Biochemist: Which surface of the target does this nanobody cover? The target is the UPF0310 protein CBF30_03365 from Enterococcaceae, with the sequence: MNATRYWIGVASYDHVSTGVKQQFCQVCHGKSTPLNRMNTGDWLIYYSPKYHFKDSEPYQHFTALGQILDAAAYQVEMAPHFLPFRRDVRYRKNITPLALSFVQQHPLWSEYQSRLRFGHFEIPHELFALIGKELTKYK

The starting nanobody is: EVQLVESGGGLVQAGGSLRLSCVASGIDIDDLNLAWYRQPPGNERDWVATIIDDKAYYADSVKGRFTVSRDNAKNTLYLQMNSLEPEDTATYYCWDPWYNIWGQGTLVTVSS

A model of the two together, with the target as the first chain:
């Protein structure tokens, strides 16, 4: 039995919103390897640097929280010959987006700030609990 | 701001050639998966070509005549169009399906 792991994925909020509505995740331009590293029952938090990917203004909020479901990664055709991988996720309802500045006050976050550029990375339970509590505090 | 800007369109005689460019700004072109689409006058957009990890794919109507390529140093995707036919007349767009980003388009007119 593997211990539950906790992950951050990075995508613009419009990209995240599509996945939340359709109950899937995509990371790292549709690569399968990051999805396969997550086990069933692991938790995923999305961070959105921008509301829409092309925007010039930053958004910089955590925007979704969900749990990886018991299904393998699968491909979808988003365009001819463009077949990114997805994985099914059960997203929490009624979350409130959380500004990045909230976690920047926490001592542990300094170690993870630079990892936001990688698009998908593991975090310790302490950071997950901190962010997840704030995302869901207005149930 | 992330942008895709197409250029290189124009008027050309049937049998001629044009090279279209799609310049990415605000992001490295290596971070995009790009496709070429075209919209003939009064018609829907049609897929033309896709490049993914240096492998190119083409619609049957352009296969053997069109070639996609990428120049990372110039942050530019190219579409080389040879043996142009009047049916190739369209506004040509580059598009990233992952981020859903379209360029403004560049008009190609092929006359008889």
């Amino acid at each position: 039995m593997n211990a539950t792991r906790y992950w951050i994925g990075v995508a613009s909020y419009d990209h995240v919103s599509t996945g939340v509505k359709q109950q899937f995740c995509q990371v790292c331009h549709g690569k399968s390897t990051p999805l396969n590293r997550m086990n069933t029952g692991d938790w995923l938090i999305y961070y959105s640097p921008k509301y829409h990917f092309k925007d010039s203004e930053p958004y910089q909020h955590f925007t979704a929280l969900g749990q990886i479901l018991d299904a393998a990664a699968y491909q979808v055709e988003m365009a001819p010959h463009f077949l990114p991988f997805r994985r099914d996720v059960r997203y929490r309802k009624n979350i409130t987006p959380l500004a990045l500045s909230f976690v920047q006050q926490h001592p542990l976050w300094s170690e993870y700030q630079s990892r936001l550029r990688f698009g998908h990375f593991e975090i310790p339970h302490e950071l997950f609990a901190l962010i997840g509590k704030e995302l869901t505090k207005y149930k | 701001e992330v942008q895709l800007v197409e250029s290189g369109g124009g008027l050309v005689q049937a049998g001629g050639s044009l090279r279209l460019s799609c310049v990415a700004s605000g992001i490295d072109i290596d971070d995009l998966n790009l496709a070429w689409y075209r919209q003939p006058p009064g018609n829907e957009r049609d897929w033309v070509a896709t490049i993914i990890d240096d492998k190119a794919y083409y619609a049957d109507s352009v296969k053997g005549r069109f070639t996609v390529s990428r120049d990372n140093a110039k942050n530019t995707l190219y579409l080389q169009m040879n043996s142009l036919e009047p049916e190739d007349t369209a506004t040509y767009y580059c598009w990233d399906p992952w981020y859903n980003i379209w360029g403004q388009g560049t008009l190609v007119t092929v006359s008889s």

Structural biologist: It covers mostly loops, around target His29, Phe53 and the stretch from Ala79 to Phe82, plus His15 on a helix. Numbering is sequential along each chain and follows no antibody scheme. The structures and binding effects may be plausible, but all are computed, not measured.

Biochemist: With the starting nanobody as the template, what do Asp53Glu and Trp98Phe do?

Structural biologist: The calculation strongly disfavors them. Binder Asp53 in CDR2 only grazes target Lys31, whereas Trp98 in CDR3 lies against target His15, Gln26, Val27, His29, Gly30, Phe82 and Pro84. A smaller ring may fill that site poorly, but the design has no reliable placement to confirm this.

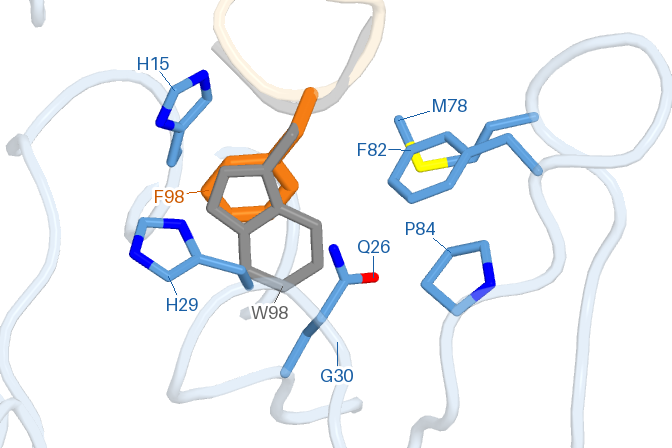
Trp98Phe is shown with the old side chain gray, the new one orange, and target residues including His15, His29 and Phe82 blue. These views use one predicted model apiece and draw its polar contacts as dashes; the discussion ignores those that don't recur across predictions.

Biochemist: What about Ile52Asn with Trp98Tyr?

Structural biologist: That design is disfavored. Binder Ile52 in CDR2 and Trp98 both rest on target Phe82, and both replacements reduce the nonpolar surface offered to that ring. The new contacts are too uncertain to describe.

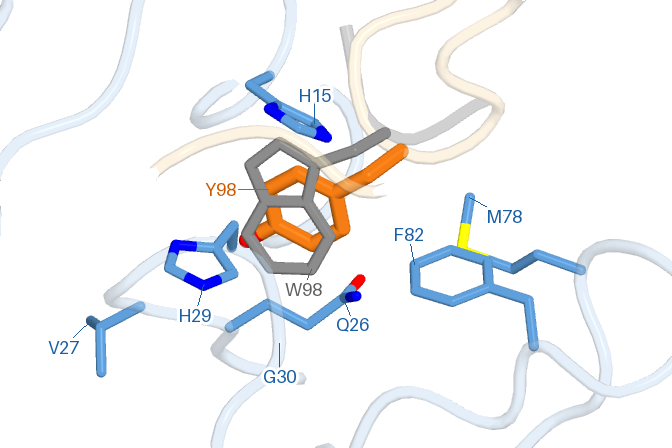
Trp98Tyr is shown with target His15, Val27, His29 and Phe82.

Biochemist: And Trp98Tyr alone?

Structural biologist: It is strongly disfavored. Tryptophan's broad contacts give way to no dependable pose, so this template seems to need the larger ring. The milder loss in the previous design hints that binder Asn52 partly compensates.

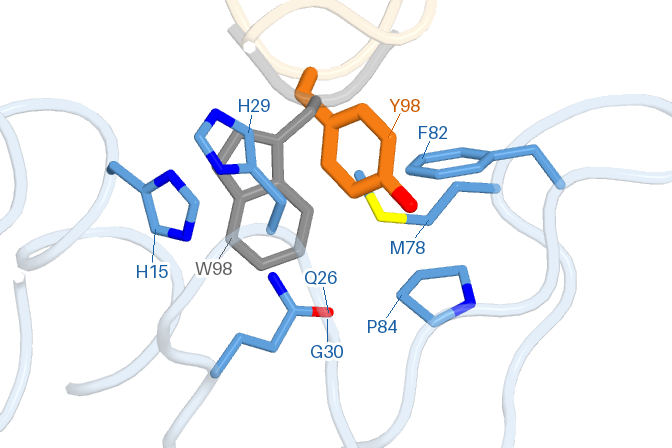
Trp98Tyr is laid onto the template's pose beside target His15, His29 and Phe82.

Biochemist: How do Asp31Ser and Tyr99Trp fare?

Structural biologist: They are heavily disfavored. Binder Asp31 in CDR1 has a backbone hydrogen bond to target His29, while Tyr99 in CDR3 hydrogen-bonds to that histidine and leans on both it and target Phe53. Tryptophan adds bulk and lacks the hydroxyl, but without a trustworthy pose neither replacement can be singled out.

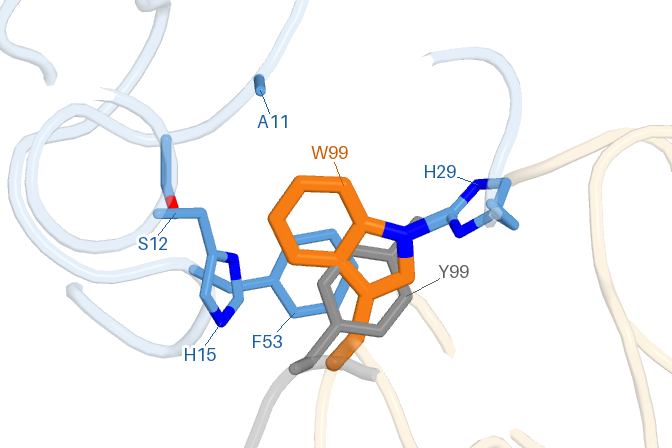
Tyr99Trp appears with target His15, His29 and Phe53.

Biochemist: What happens with Pro97Arg and Tyr99Asn?

Structural biologist: The calculation disfavors them by a wide margin. Binder Pro97 in CDR3 sits against target Ala79 and Phe82, nonpolar partners that probably suit arginine poorly. Asparagine also removes the ring facing target Phe53. No clear arrangement emerges.

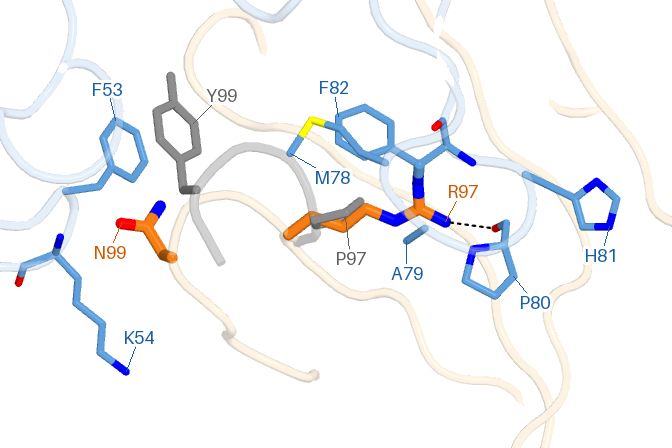
Pro97Arg and Tyr99Asn are shown with target Phe53, Ala79 and Phe82.

Biochemist: And Tyr57Ser together with Trp98Tyr?

Structural biologist: This design is strongly disfavored, and its placement is uncertain. Binder Tyr57 in CDR2 lies against target His81, which serine may be too short to reach. However, Trp98Tyr alone already costs a great deal, so serine's share is unknown.

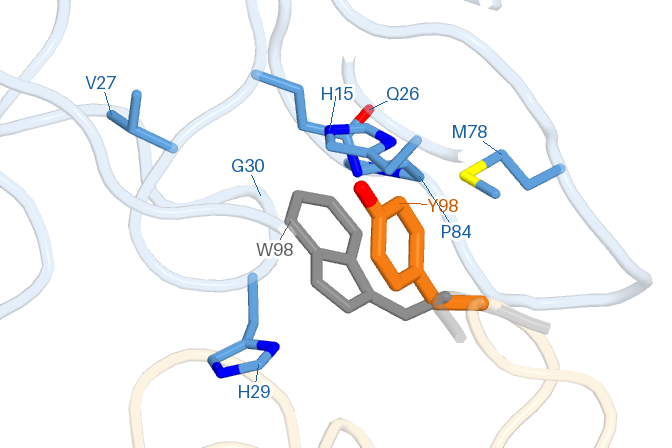
Trp98Tyr is drawn near target His15, Gln26, His29 and Met78.

Biochemist: What does Tyr99Arg do by itself?

Structural biologist: It is sharply disfavored. Tyrosine's contacts with target His29 and Phe53 have no reliable counterpart in the new model. A flexible, charged side chain probably substitutes poorly for a ring beside those two aromatic residues.

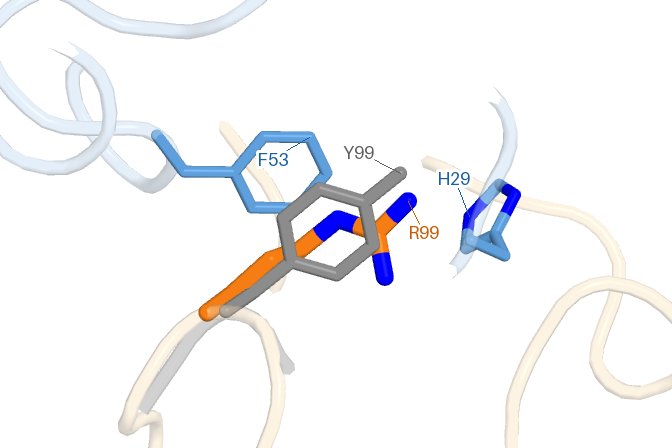
Tyr99Arg is laid onto the template's pose with target His29 and Phe53.

Biochemist: How about Asn33Val with Tyr99His?

Structural biologist: The pair is favored by the calculation and becomes the template. Binder Val33 in CDR1 meets target Phe82 as asparagine does, but offers a nonpolar surface that may suit it better. Binder His99 keeps target Phe53 while losing the bond and packing with His29, and binder Trp98 gains target Met78. The two replacements share the credit.

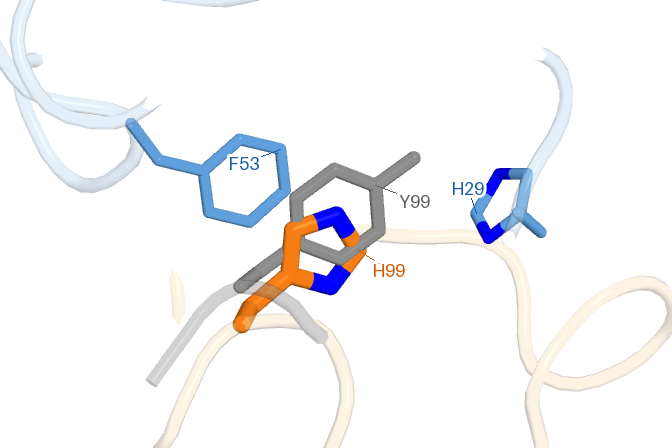
Tyr99His is shown beside target His29 and Phe53.

Biochemist: On that template, what do Thr50Met and Pro97Trp do?

Structural biologist: They are strongly disfavored, with no convincing pose. Binder Thr50 in CDR2 hydrogen-bonds to the backbone of target Pro80, and methionine has no hydroxyl for that job. Tryptophan may also crowd proline's place against target Ala79 and Phe82.

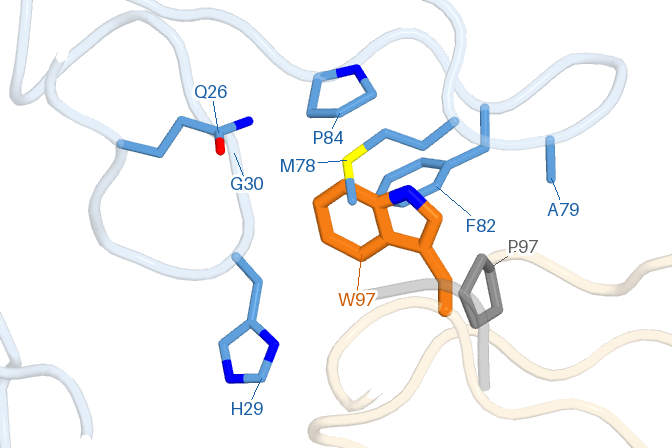
Pro97Trp is laid onto the template's pose near target Met78, Ala79 and Phe82.

Biochemist: And Val33His with His99Asn?

Structural biologist: The calculation heavily disfavors them. A larger, polar ring replaces the valine on target Phe82, while the ring on target Phe53 disappears. Either could spoil the packing, though the new contacts are unresolved.

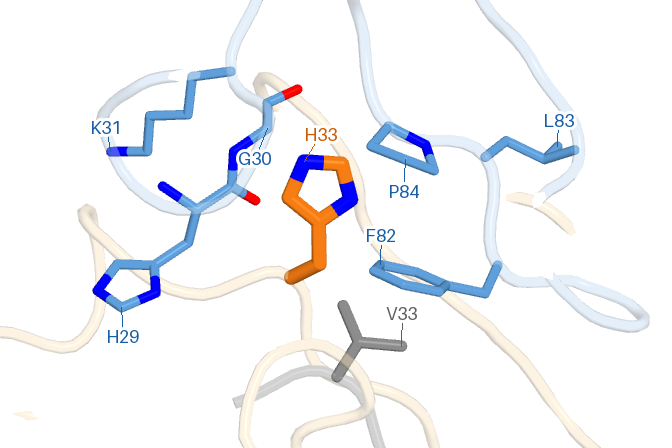
Val33His appears with target His29, Gly30 and Phe82.

Biochemist: What about Leu32Met and Val33Asn?

Structural biologist: That design is disfavored. Binder Leu32 in CDR1 only brushes target His29, and methionine makes no lasting contact. The restored Asn33 still touches target Phe82, so the contacts explain little, although the result fits a preference for valine there.

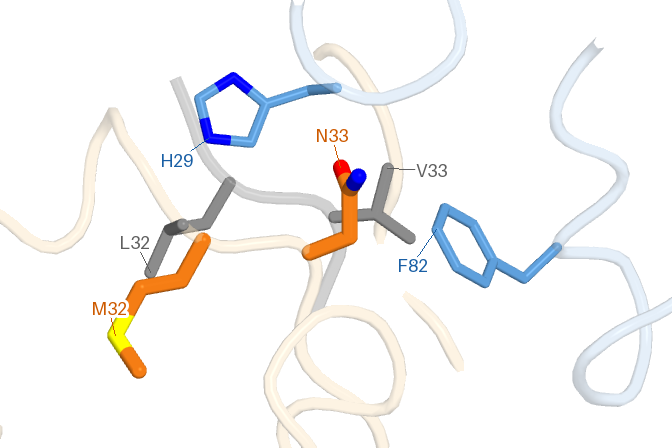
Val33Asn and Leu32Met are shown with target His29 and Phe82.

Biochemist: How do Val33Ser and His99Tyr fare?

Structural biologist: They are disfavored by a large margin, and the binder has no settled position. Serine offers target Phe82 less nonpolar surface than valine does. Tyrosine fits beside target Phe53 in the starting design, which casts suspicion on serine without isolating it.

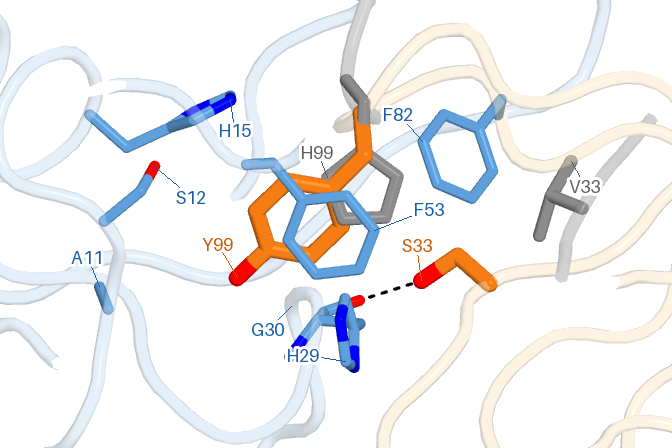
His99Tyr and Val33Ser are drawn with target His29, Phe53 and Phe82.

Biochemist: And if His99Tyr comes with Ile52Leu?

Structural biologist: That is strongly disfavored too. Leucine shifts the branch point of the side chain on target Phe82, and tyrosine enlarges the ring on target Phe53. Shape may matter at either site, but there is no dependable pose to explain the loss.

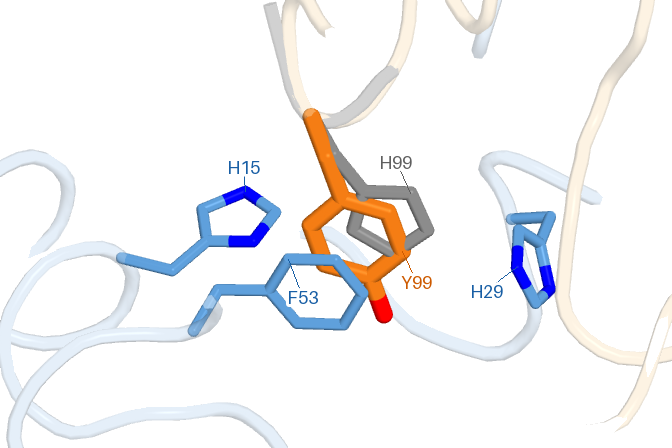
His99Tyr is shown near target His15, His29 and Phe53.

Biochemist: What do Tyr57Arg and Pro97Ile give?

Structural biologist: A design that the calculation strongly disfavors and cannot place reliably. It gives up the aromatic ring against target His81 and the proline against Ala79 and Phe82. Isoleucine is still nonpolar, but it lacks the backbone constraint that may help shape CDR3.

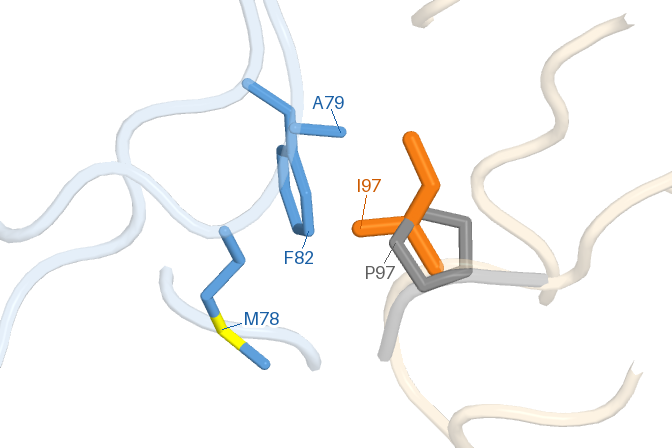
Pro97Ile is laid onto the template's pose beside target Met78, Ala79 and Phe82.

Biochemist: What about Trp98Thr with Ile101Glu?

Structural biologist: The pair is heavily disfavored. Threonine is probably too small to span tryptophan's site, from target His15 to Met78 and Phe82. Binder Ile101 in CDR3 rests on target Phe53 and Lys54. Glutamate could in principle pair with that lysine, but no credible pose supports this.

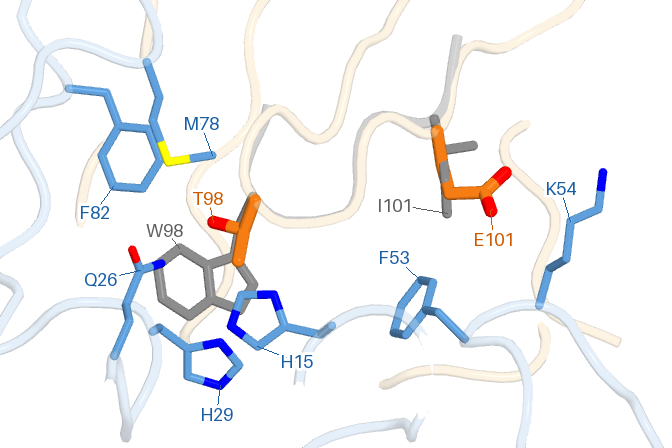
Trp98Thr and Ile101Glu appear with target His29, Phe53, Lys54 and Phe82.

Biochemist: What does Trp98Tyr do on the present template?

Structural biologist: It is favored, and this design becomes the template. Tyrosine keeps target His15, Gln26, His29, Gly30, Met78 and Phe82, loses Pro84, and adds a hydrogen bond to the Gly30 backbone. Binder His99 now touches target His29 as well. The same replacement is strongly disfavored in the starting design, so its value appears to depend on binder Val33, His99 or both.

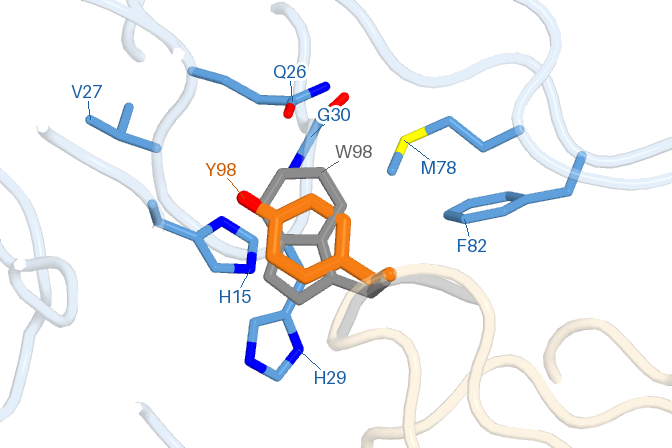
Trp98Tyr is shown with target His15, His29, Gly30 and Phe82.

Biochemist: And Tyr57Lys?

Structural biologist: The calculation strongly disfavors it. The ring against target His81 is gone, and no reliable pose remains. This single replacement suggests that the tyrosine matters, consistent with the paired designs carrying serine or arginine there.

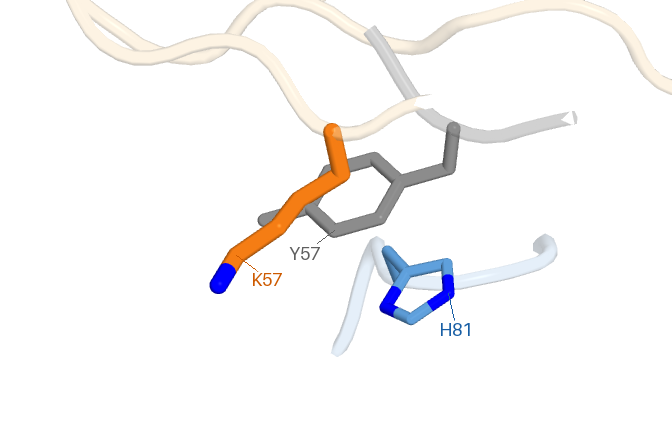
Tyr57Lys is drawn beside target His81.

Biochemist: How do Ile52Asn and Asp54Gly fare?

Structural biologist: They are favored, and both are kept. Binder Asn52 trades isoleucine's packing on target Phe82 for a hydrogen bond to the His81 backbone. Binder position 54, also in CDR2, has no persistent contact before or after. Elsewhere, binder Asp31 exchanges its backbone hydrogen bond to target His29 for a side-chain one, binder Leu32 settles against that histidine, and binder Thr50 gains target His81. Binder Pro97 loses target Ala79, and binder Tyr98 loses target Gln26. The asparagine's bond may explain the gain, though glycine could help the loop adjust.

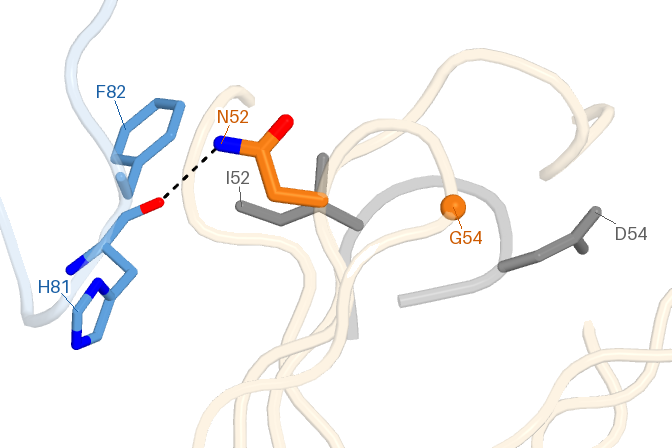
Ile52Asn and Asp54Gly are shown with target His81 and Phe82.

Biochemist: Which design comes out best overall?

Structural biologist: That one, carrying Asn33Val, Ile52Asn, Asp54Gly, Trp98Tyr and Tyr99His. It is strongly favored over the start, and its interface is predicted with confidence. Its sequence is: EVQLVESGGGLVQAGGSLRLSCVASGIDIDDLVLAWYRQPPGNERDWVATINDGKAYYADSVKGRFTVSRDNAKNTLYLQMNSLEPEDTATYYCWDPYHNIWGQGTLVTVSS

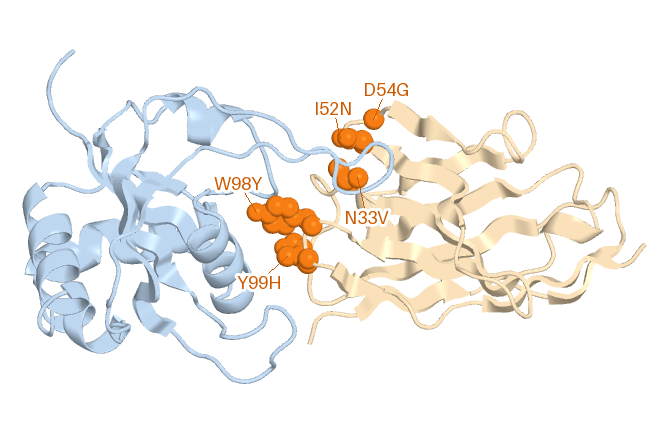
The whole final complex is shown with the target pale blue, the binder pale orange, and side chains that differ from the start as orange spheres.

Biochemist: So what does this target want from a binder?

Structural biologist: The predictions favor close packing around its aromatic residues, supported by hydrogen bonds to its loop backbone. Target Phe82 takes compact, nonpolar partners in binder Val33 and Pro97. The target's Ala79 to His81 stretch takes the rings of binder Trp47, Tyr57 and Trp95, while the small, polar binder residues Thr50 and Asn52 bond to its backbone.

Binder position 98 needs a large aromatic side chain that reaches target His15, His29, Gly30 and Phe82: tryptophan in the starting context, tyrosine once binder Val33 and His99 are present. Binder Asp31 and Leu32 also engage target His29. Target Phe53 is met by the ring of binder His99 and by nonpolar Val2, Ile27 and Ile101.

The calculation disfavors long, charged side chains in place of the rings at binder positions 57 and 99. Designs that replace binder Pro97, Thr50 or Ile101 also lose, although each carries a second replacement. Above all, the predictions favor judging a replacement together with its neighbors, since the same change can lose on one template and win on another.